# Minibinder design against a DUF5655 domain-containing protein

The target is a DUF5655 domain-containing protein from Eubacteriales, possibly just one domain of it. Its site consists mostly of strands and loops, with aromatic and aliphatic side chains among polar and charged ones.

Target sequence: MDQEKLDLFFAKKPQLKSLFLTLDGMLRQRYGSLFFKVQKSQISFCDPRPFCWVWLPIRDGIKGRPEEYLVVSFGLDHEIRHSRLIEAVEPYPGRWTHHTIVSKETELDEELMGWILEAHEWMVNK

Starting minibinder, 66 residues: MKTKEEIIKEIKDFYKKQVGREPENIEALKKLDLEDLEDFRDNLMANFGPENREAFEALLEELDKQ

The two are predicted to dock like this:
């Protein structure tokens, strides 16, 4: 576990670290071999291939967004159209990458977990 | 095992395919170690879109200044 890297990743926004750790705990309850990898610009959840990413917004103060939040990203073989998704893009044919925001623990809900579990299933079956 | 040069080429080719041009300051990626480059390539390719592209371009500008 990269505790030093994790602290550095959240150094400017330490409240978001607890939100991330809540997400990590929820995913570990489902996947016993899950781990995360702290990288320069993102954290990857892996089992053992990456299927969900967490990153911090590049710009602060974007209108319509919370003051502090995580971006949570996942890929599927199809597009989900939902108001919670800030972005859904197809970087390759058949891969739809979705981005959503999480600013509080109540947003780590069954809906978000369902999307992440679906992304895990797609990663496993590829 | 790929070299840094091979990984940078993969990133450049991917960006060019998505955007239609080569990225500015791509050579700045040589300043990253191999592990960081591999992670960066994988994340860019998995998550490419307007926000991820903007983050990539900002990273290149910052690396170029160092």
């Amino acid at each position: 576990m990269d505790q030093e890297k994790l602290d550095l990743f959240f150094a400017k926004k330490p409240q978001l670290k607890s939100l991330f750790l809540t997400l990590d705990g929820m995913l570990r309850q489902r996947y016993g071999s899950l781990f995360f990898k702290v990288q320069k610009s993102q954290i990857s959840f892996c089992d053992p291939r990456p299927f969900c990413w967490v990153w911090l917004p590049i710009r602060d103060g974007i209108k319509g967004r919370p003051e502090e939040y995580l971006v949570v990203s996942f890929g599927l073989d199809h597009e989900i159209r939902h108001s919670r998704l800030i972005e859904a893009v197809e970087p390759y044919p058949g891969r739809w990458t979705h981005h959503t925001i999480v600013s509080k623990e109540t947003e780590l809900d069954e809906e978000l977990m369902g999307w992440i579990l679906e992304a895990h299933e797609w990663m496993v079956n590829k | 095992m790929k070299t840094k040069e091979e990984i940078i080429k993969e990133i450049k080719d991917f960006y060019k395919k998505q955007v239609g041009r080569e990225p500015e300051n791509i050579e700045a990626l040589k300043k990253l170690d191999l592990e960081d480059l591999e992670d960066f390539r994988d994340n860019l390719m998995a998550n490419f879109g307007p926000e991820n592209r903007e983050a990539f371009e900002a990273l290149l500008e910052e690396l170029d200044k160092q």

All structures and outcomes here are computed predictions, with nothing measured in a lab.

Initially, binder helix 3 lies against target K37, Q39, K40, W53 and T97. Helix 4 meets target W55, I58, R59 and R65, while helix 1 reaches target P91 and Y92. Each round modifies the reference, meaning the best design so far, and is compared with it. Replacements carry forward only where stated.

## Round 1: N43→D and F48→Y

The pair N43→D and F48→Y is predicted to be neutral. Aspartate, similar in shape to asparagine, keeps the hydrogen bonds to target Q39 and W53 and the packing against Q42. Either ring at binder position 48 only grazes the target.

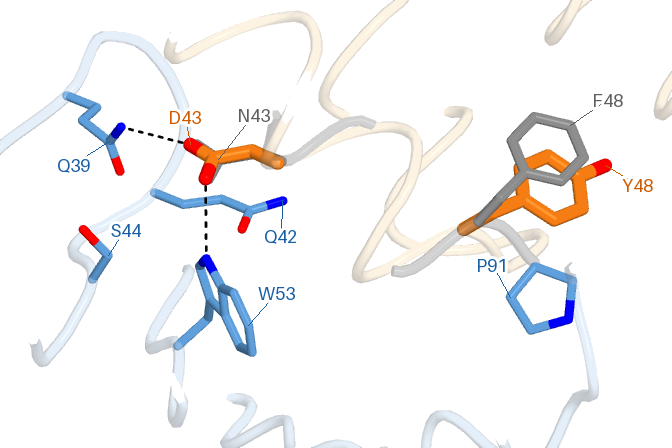
N43→D and F48→Y, with old side chains gray, new ones orange, and target residues including Q39, W53 and P91 blue. Each close-up shows one of several predicted models, with close polar atoms joined by dashes; the text follows the consensus of the predictions, so the two can differ.

## Round 2: E35→R and D39→H

With E35→R and D39→H, the design ranks about the same. Binder D39's salt bridge to target K37 and hydrogen bond to Q39 disappear. In a different pose, histidine bonds to the target E90 backbone and rests against Y92 and P93, which may compensate. Binder R35 finds no lasting partner.

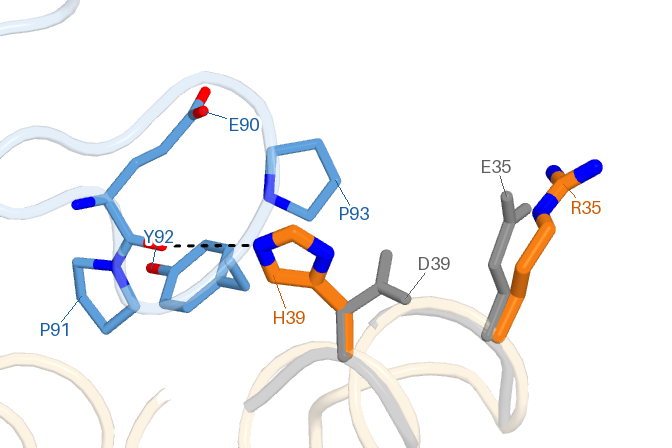
D39→H and E35→R with target E90, Y92 and P93, the old binder laid onto the new pose.

## Round 3: A46→L and P50→G

The predicted effect of A46→L and P50→G is positive, and both enter the reference. Leucine keeps alanine's backbone hydrogen bonds to target R95 and T97. Glycine exchanges proline's packing against target E87 for a backbone hydrogen bond, perhaps helped by its flexibility. Binder F14 also gains contact with target P91. Neither replacement can be credited alone.

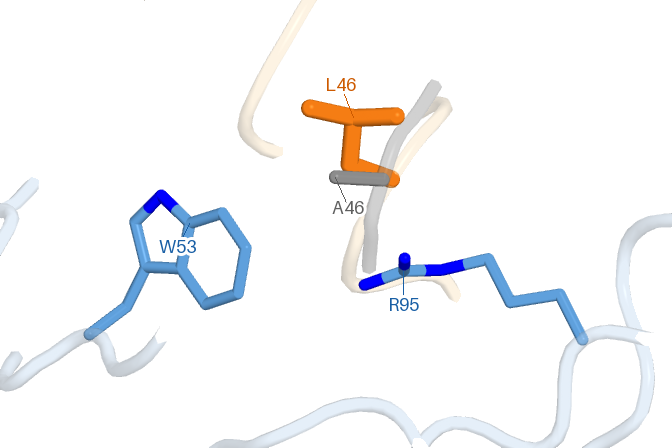
A46→L beside target W53 and R95.

## Round 4: D39→K and N43→R

Together, D39→K and N43→R are predicted to be strongly deleterious. In the reference, binder D39 hydrogen-bonds to target K40 and S41, and binder N43 to target Q42. The variant cannot be placed reliably, so repulsion from the target's nearby lysines is only a plausible explanation.

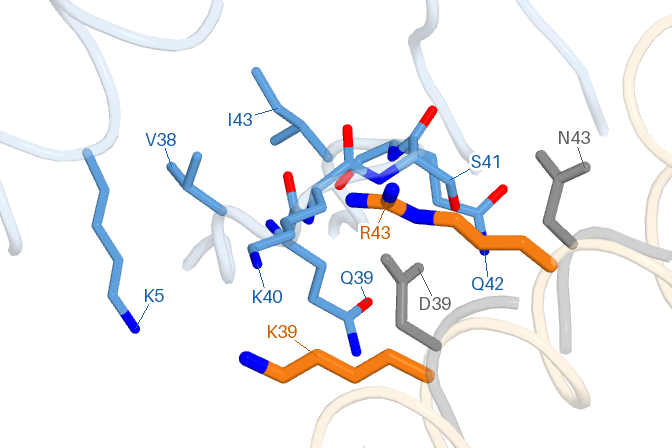
D39→K and N43→R near target K40, S41 and Q42, the variant laid onto the earlier pose.

## Round 5: L46→M and E54→T

The design carrying L46→M and E54→T ranks worse. Methionine lies against target W53 and R95 but loses the backbone hydrogen bond to R95. Threonine touches target I58 in place of glutamate's salt bridge to R59. The added packing may not repay the lost polar contacts.

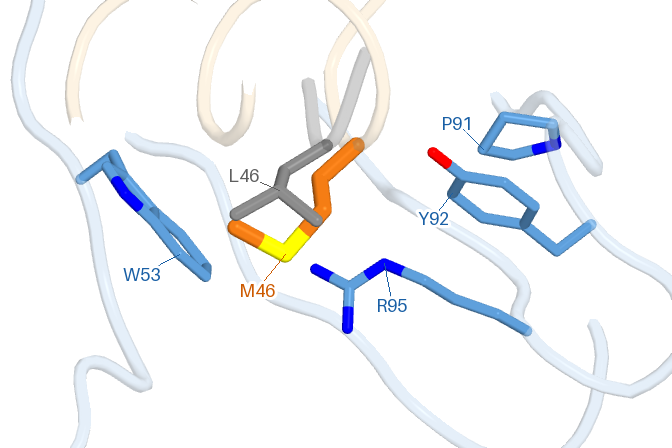
L46→M among target W53, Y92 and R95.

## Round 6: D39→M and L46→F

D39→M with L46→F has a large negative predicted effect. No dependable pose emerges. Methionine cannot reproduce aspartate's hydrogen bonding around target S41, and phenylalanine may fit poorly beside target R95, but the cause remains uncertain.

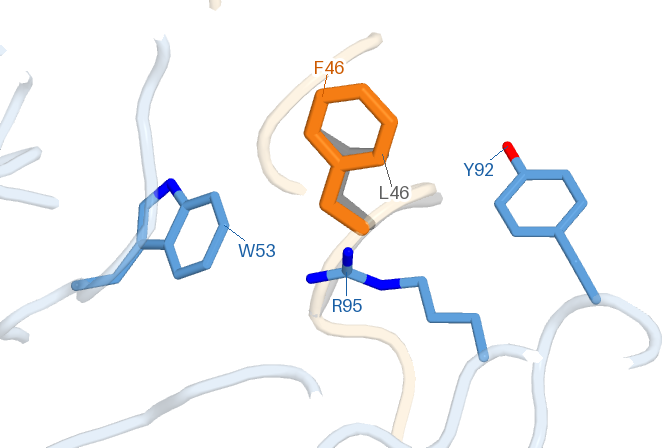
L46→F with target W53, Y92 and R95.

## Round 7: E24→K and A55→R

E24→K and A55→R are predicted to be strongly beneficial, and the variant becomes the reference. Where alanine met only target I58, arginine lies against both W55 and I58 and hydrogen-bonds to the L56 backbone. Its long stem and polar tip appear suited to a hydrophobic patch with a backbone carbonyl nearby. Binder D39 also regains its salt bridge to target K37. Binder K24 makes no persistent contact, though its contribution is not tested separately.

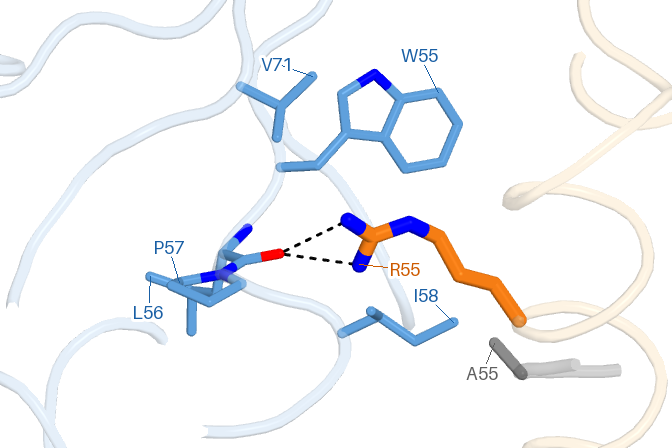
A55→R beside target W55, L56 and I58.

## Round 8: E51→Q and E54→K

After E51→Q and E54→K, the design ranks far worse. The glutamates' salt bridges to target R65 and R59, respectively, are both lost. Glutamine merely brushes the surface, while lysine retains packing against target I58. This arginine-bearing loop probably prefers an acidic partner.

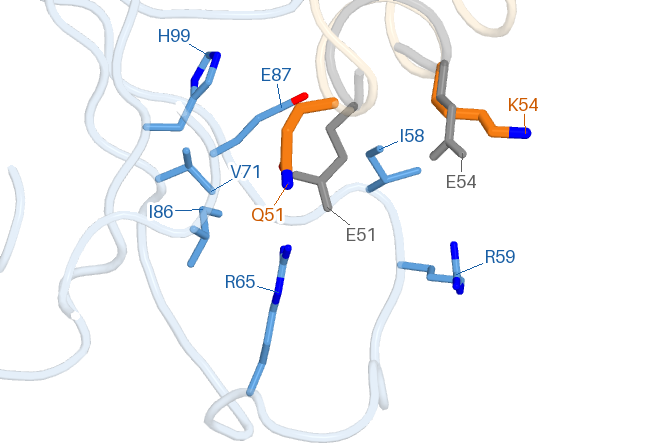
E51→Q and E54→K with target I58, R59, R65 and E87.

## Round 9: N43→T and F48→S

For N43→T and F48→S, the predicted effect is negative. Threonine hydrogen-bonds to target S41 instead of Q39 and W53, and binder D39 also turns toward S41, abandoning target K37. Serine gains packing against target P91 and a backbone hydrogen bond to H99, apparently too little to offset the rearrangement.

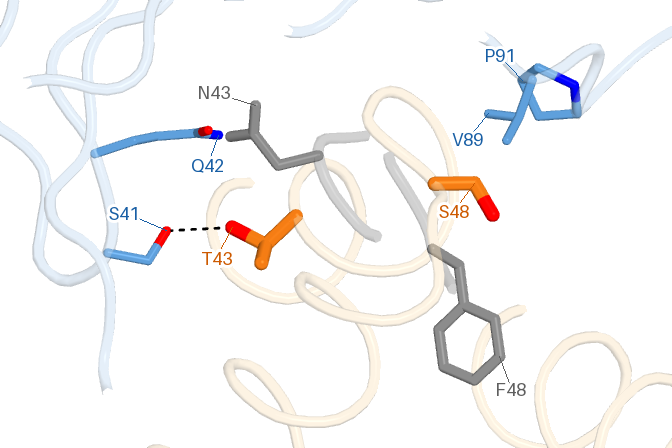
N43→T and F48→S near target S41 and P91, the old binder laid onto the new pose.

## Round 10: Q18→K and F40→I

The variant with Q18→K and F40→I ranks better and takes over as the reference. Lysine keeps glutamine's hydrogen bond to the target P91 backbone, and neither residue at binder position 40 holds a steady contact. Binder N47 gains a hydrogen bond to target R95, but contacts at the replaced positions do not explain the improvement.

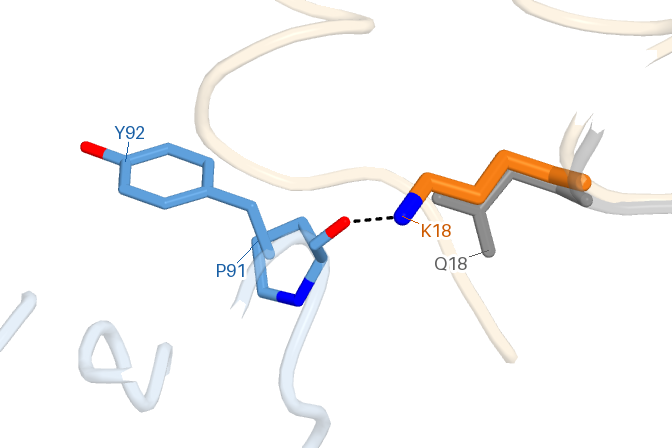
Q18→K beside target P91 and Y92.

## Round 11: G50→K and R55→F

Combining G50→K and R55→F is predicted to be deleterious. Phenylalanine still covers target W55 and I58 and reaches S41, but cannot hydrogen-bond to the L56 backbone. Lysine adds a backbone hydrogen bond to target E87, while binder D39 loses its salt bridge. Packing alone may be insufficient at binder position 55.

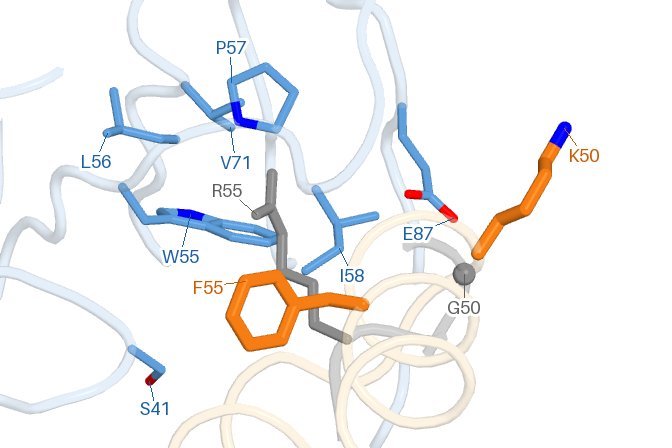
R55→F and G50→K with target W55, L56, I58 and E87.

## Round 12: E54→S and R55→V

The predicted effect of E54→S and R55→V is strongly negative. Serine gives up glutamate's packing against target I58. Valine touches I58 but reaches neither target W55 nor L56, and the pose shifts. Shortening both side chains plausibly leaves helix 4 less well anchored.

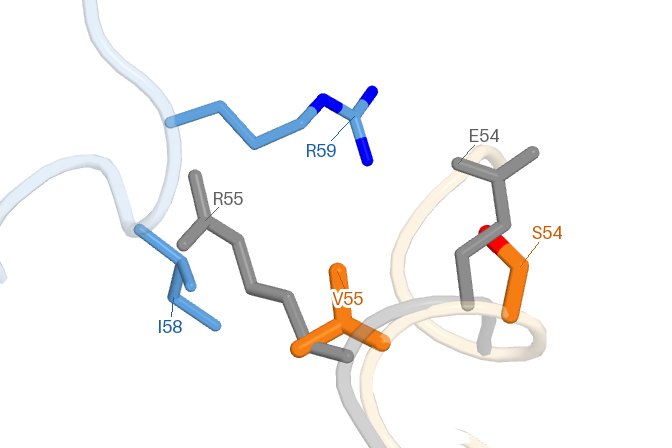
R55→V and E54→S near target I58 and R59, the old binder laid onto the new pose.

## Round 13: N43→Y and E51→R

With N43→Y and E51→R, the variant ranks far worse. Arginine pairs with target E87, removing a like-charge encounter, but now faces target R65, formerly glutamate's salt-bridge partner. Tyrosine packs against target W53 rather than W55, and binder N52 also loses W55. Complementing R65 may matter more than complementing E87, although the tyrosine could share responsibility.

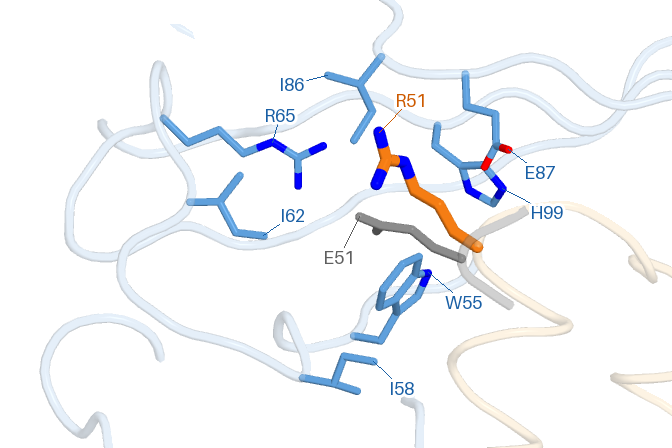
E51→R among target W55, R65, I86 and E87.

## Round 14: N47→L and R55→F

The replacements N47→L and R55→F are predicted to be highly deleterious. Leucine cannot make asparagine's hydrogen bonds to target R95 and T97, and meets W55 in a shifted pose. Phenylalanine retains only target I58. Losing polar anchors on both helices is a likely explanation.

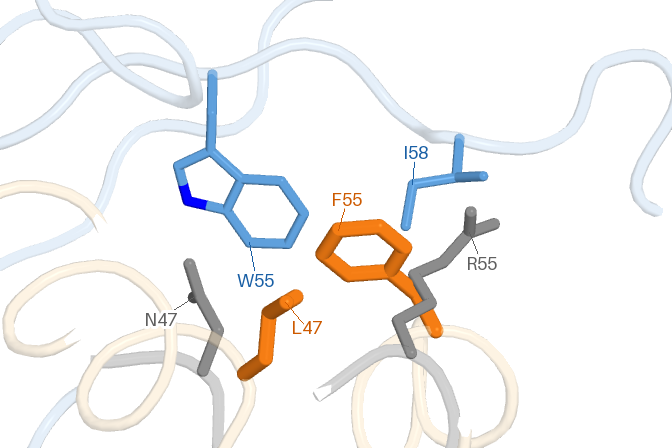
N47→L and R55→F with target W55 and I58, the old binder laid onto the new pose.

## Round 15: N43→D and N47→E

N43→D plus N47→E has a strongly negative predicted effect. The binder has no reliable placement, leaving the new contacts unknown. Because D43 is tolerated in round 1, suspicion falls on disruption of binder N47's bonds to target R95 and T97, or on the neighboring acids repelling each other. The background differs, however, so this is tentative.

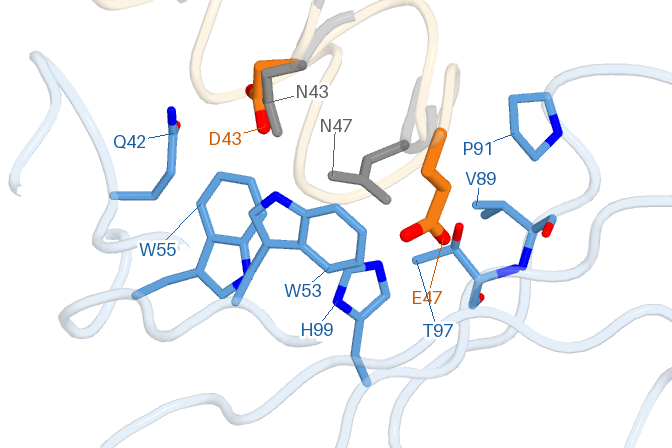
N47→E and N43→D near target Q42, W53 and T97, the variant laid onto the earlier pose.

## Round 16: L46→F and F48→E

The design with L46→F and F48→E ranks far worse. Phenylalanine keeps leucine's backbone hydrogen bonds and contact with target W53, but loses the packing against R95. Glutamate adds a backbone hydrogen bond to target H99. Binder D39 loses its bonds to target K37 and Q39, suggesting a disturbance that spreads along the interface.

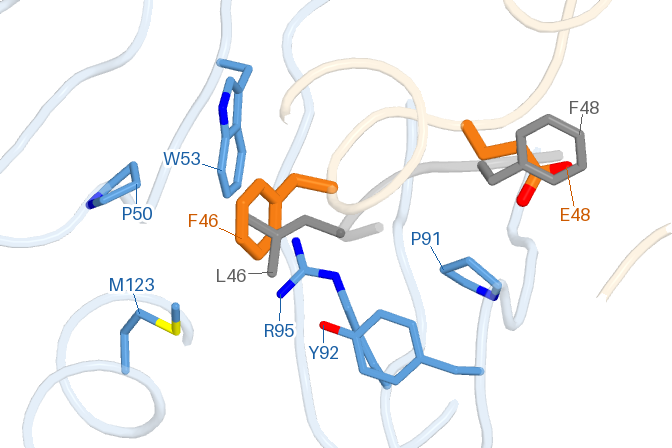
L46→F and F48→E with target W53, P91, Y92 and R95.

## The resulting design

The best design is the reference from round 10, carrying Q18→K, E24→K, F40→I, A46→L, P50→G and A55→R. It ranks far better than the start, and its interface is predicted with confidence.

Final sequence: MKTKEEIIKEIKDFYKKKVGREPKNIEALKKLDLEDLEDIRDNLMLNFGGENRERFEALLEELDKQ

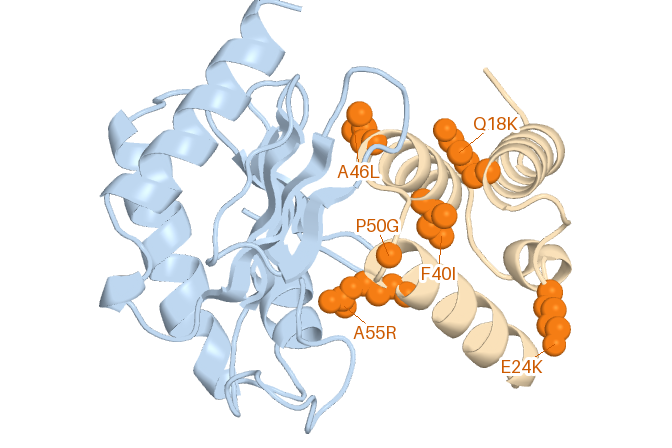
The final complex, with the target pale blue, the binder pale orange and side chains that differ from the start as orange spheres.

## What the predictions favor

Because replacements come in pairs, preferences at single positions are inferences. On binder helix 3, the predictions favor leucine at 46 against target W53 and R95, and asparagine at 47 bonding to target R95 and T97. Aspartate at 39 complements target K37 and Q39, although a histidine variant ranks similarly in another pose. Position 43 suits asparagine, with aspartate tolerated in the starting background.

On helix 4, they favor glutamate at 51 facing target R65, glutamate at 54 beside target I58 and R59, and arginine at 55, which combines packing on target W55 and I58 with a bond to the L56 backbone. Binder N52 and L59 add packing on target W55 and K40, while a hydrogen-bond donor at 18 reaches target P91.

The designs to avoid resemble those that rank worse: positive charge at both 39 and 43, methionine or phenylalanine at 46, loss of asparagine at 47, loss of the acids at 51 or 54, or a purely hydrophobic side chain at 55.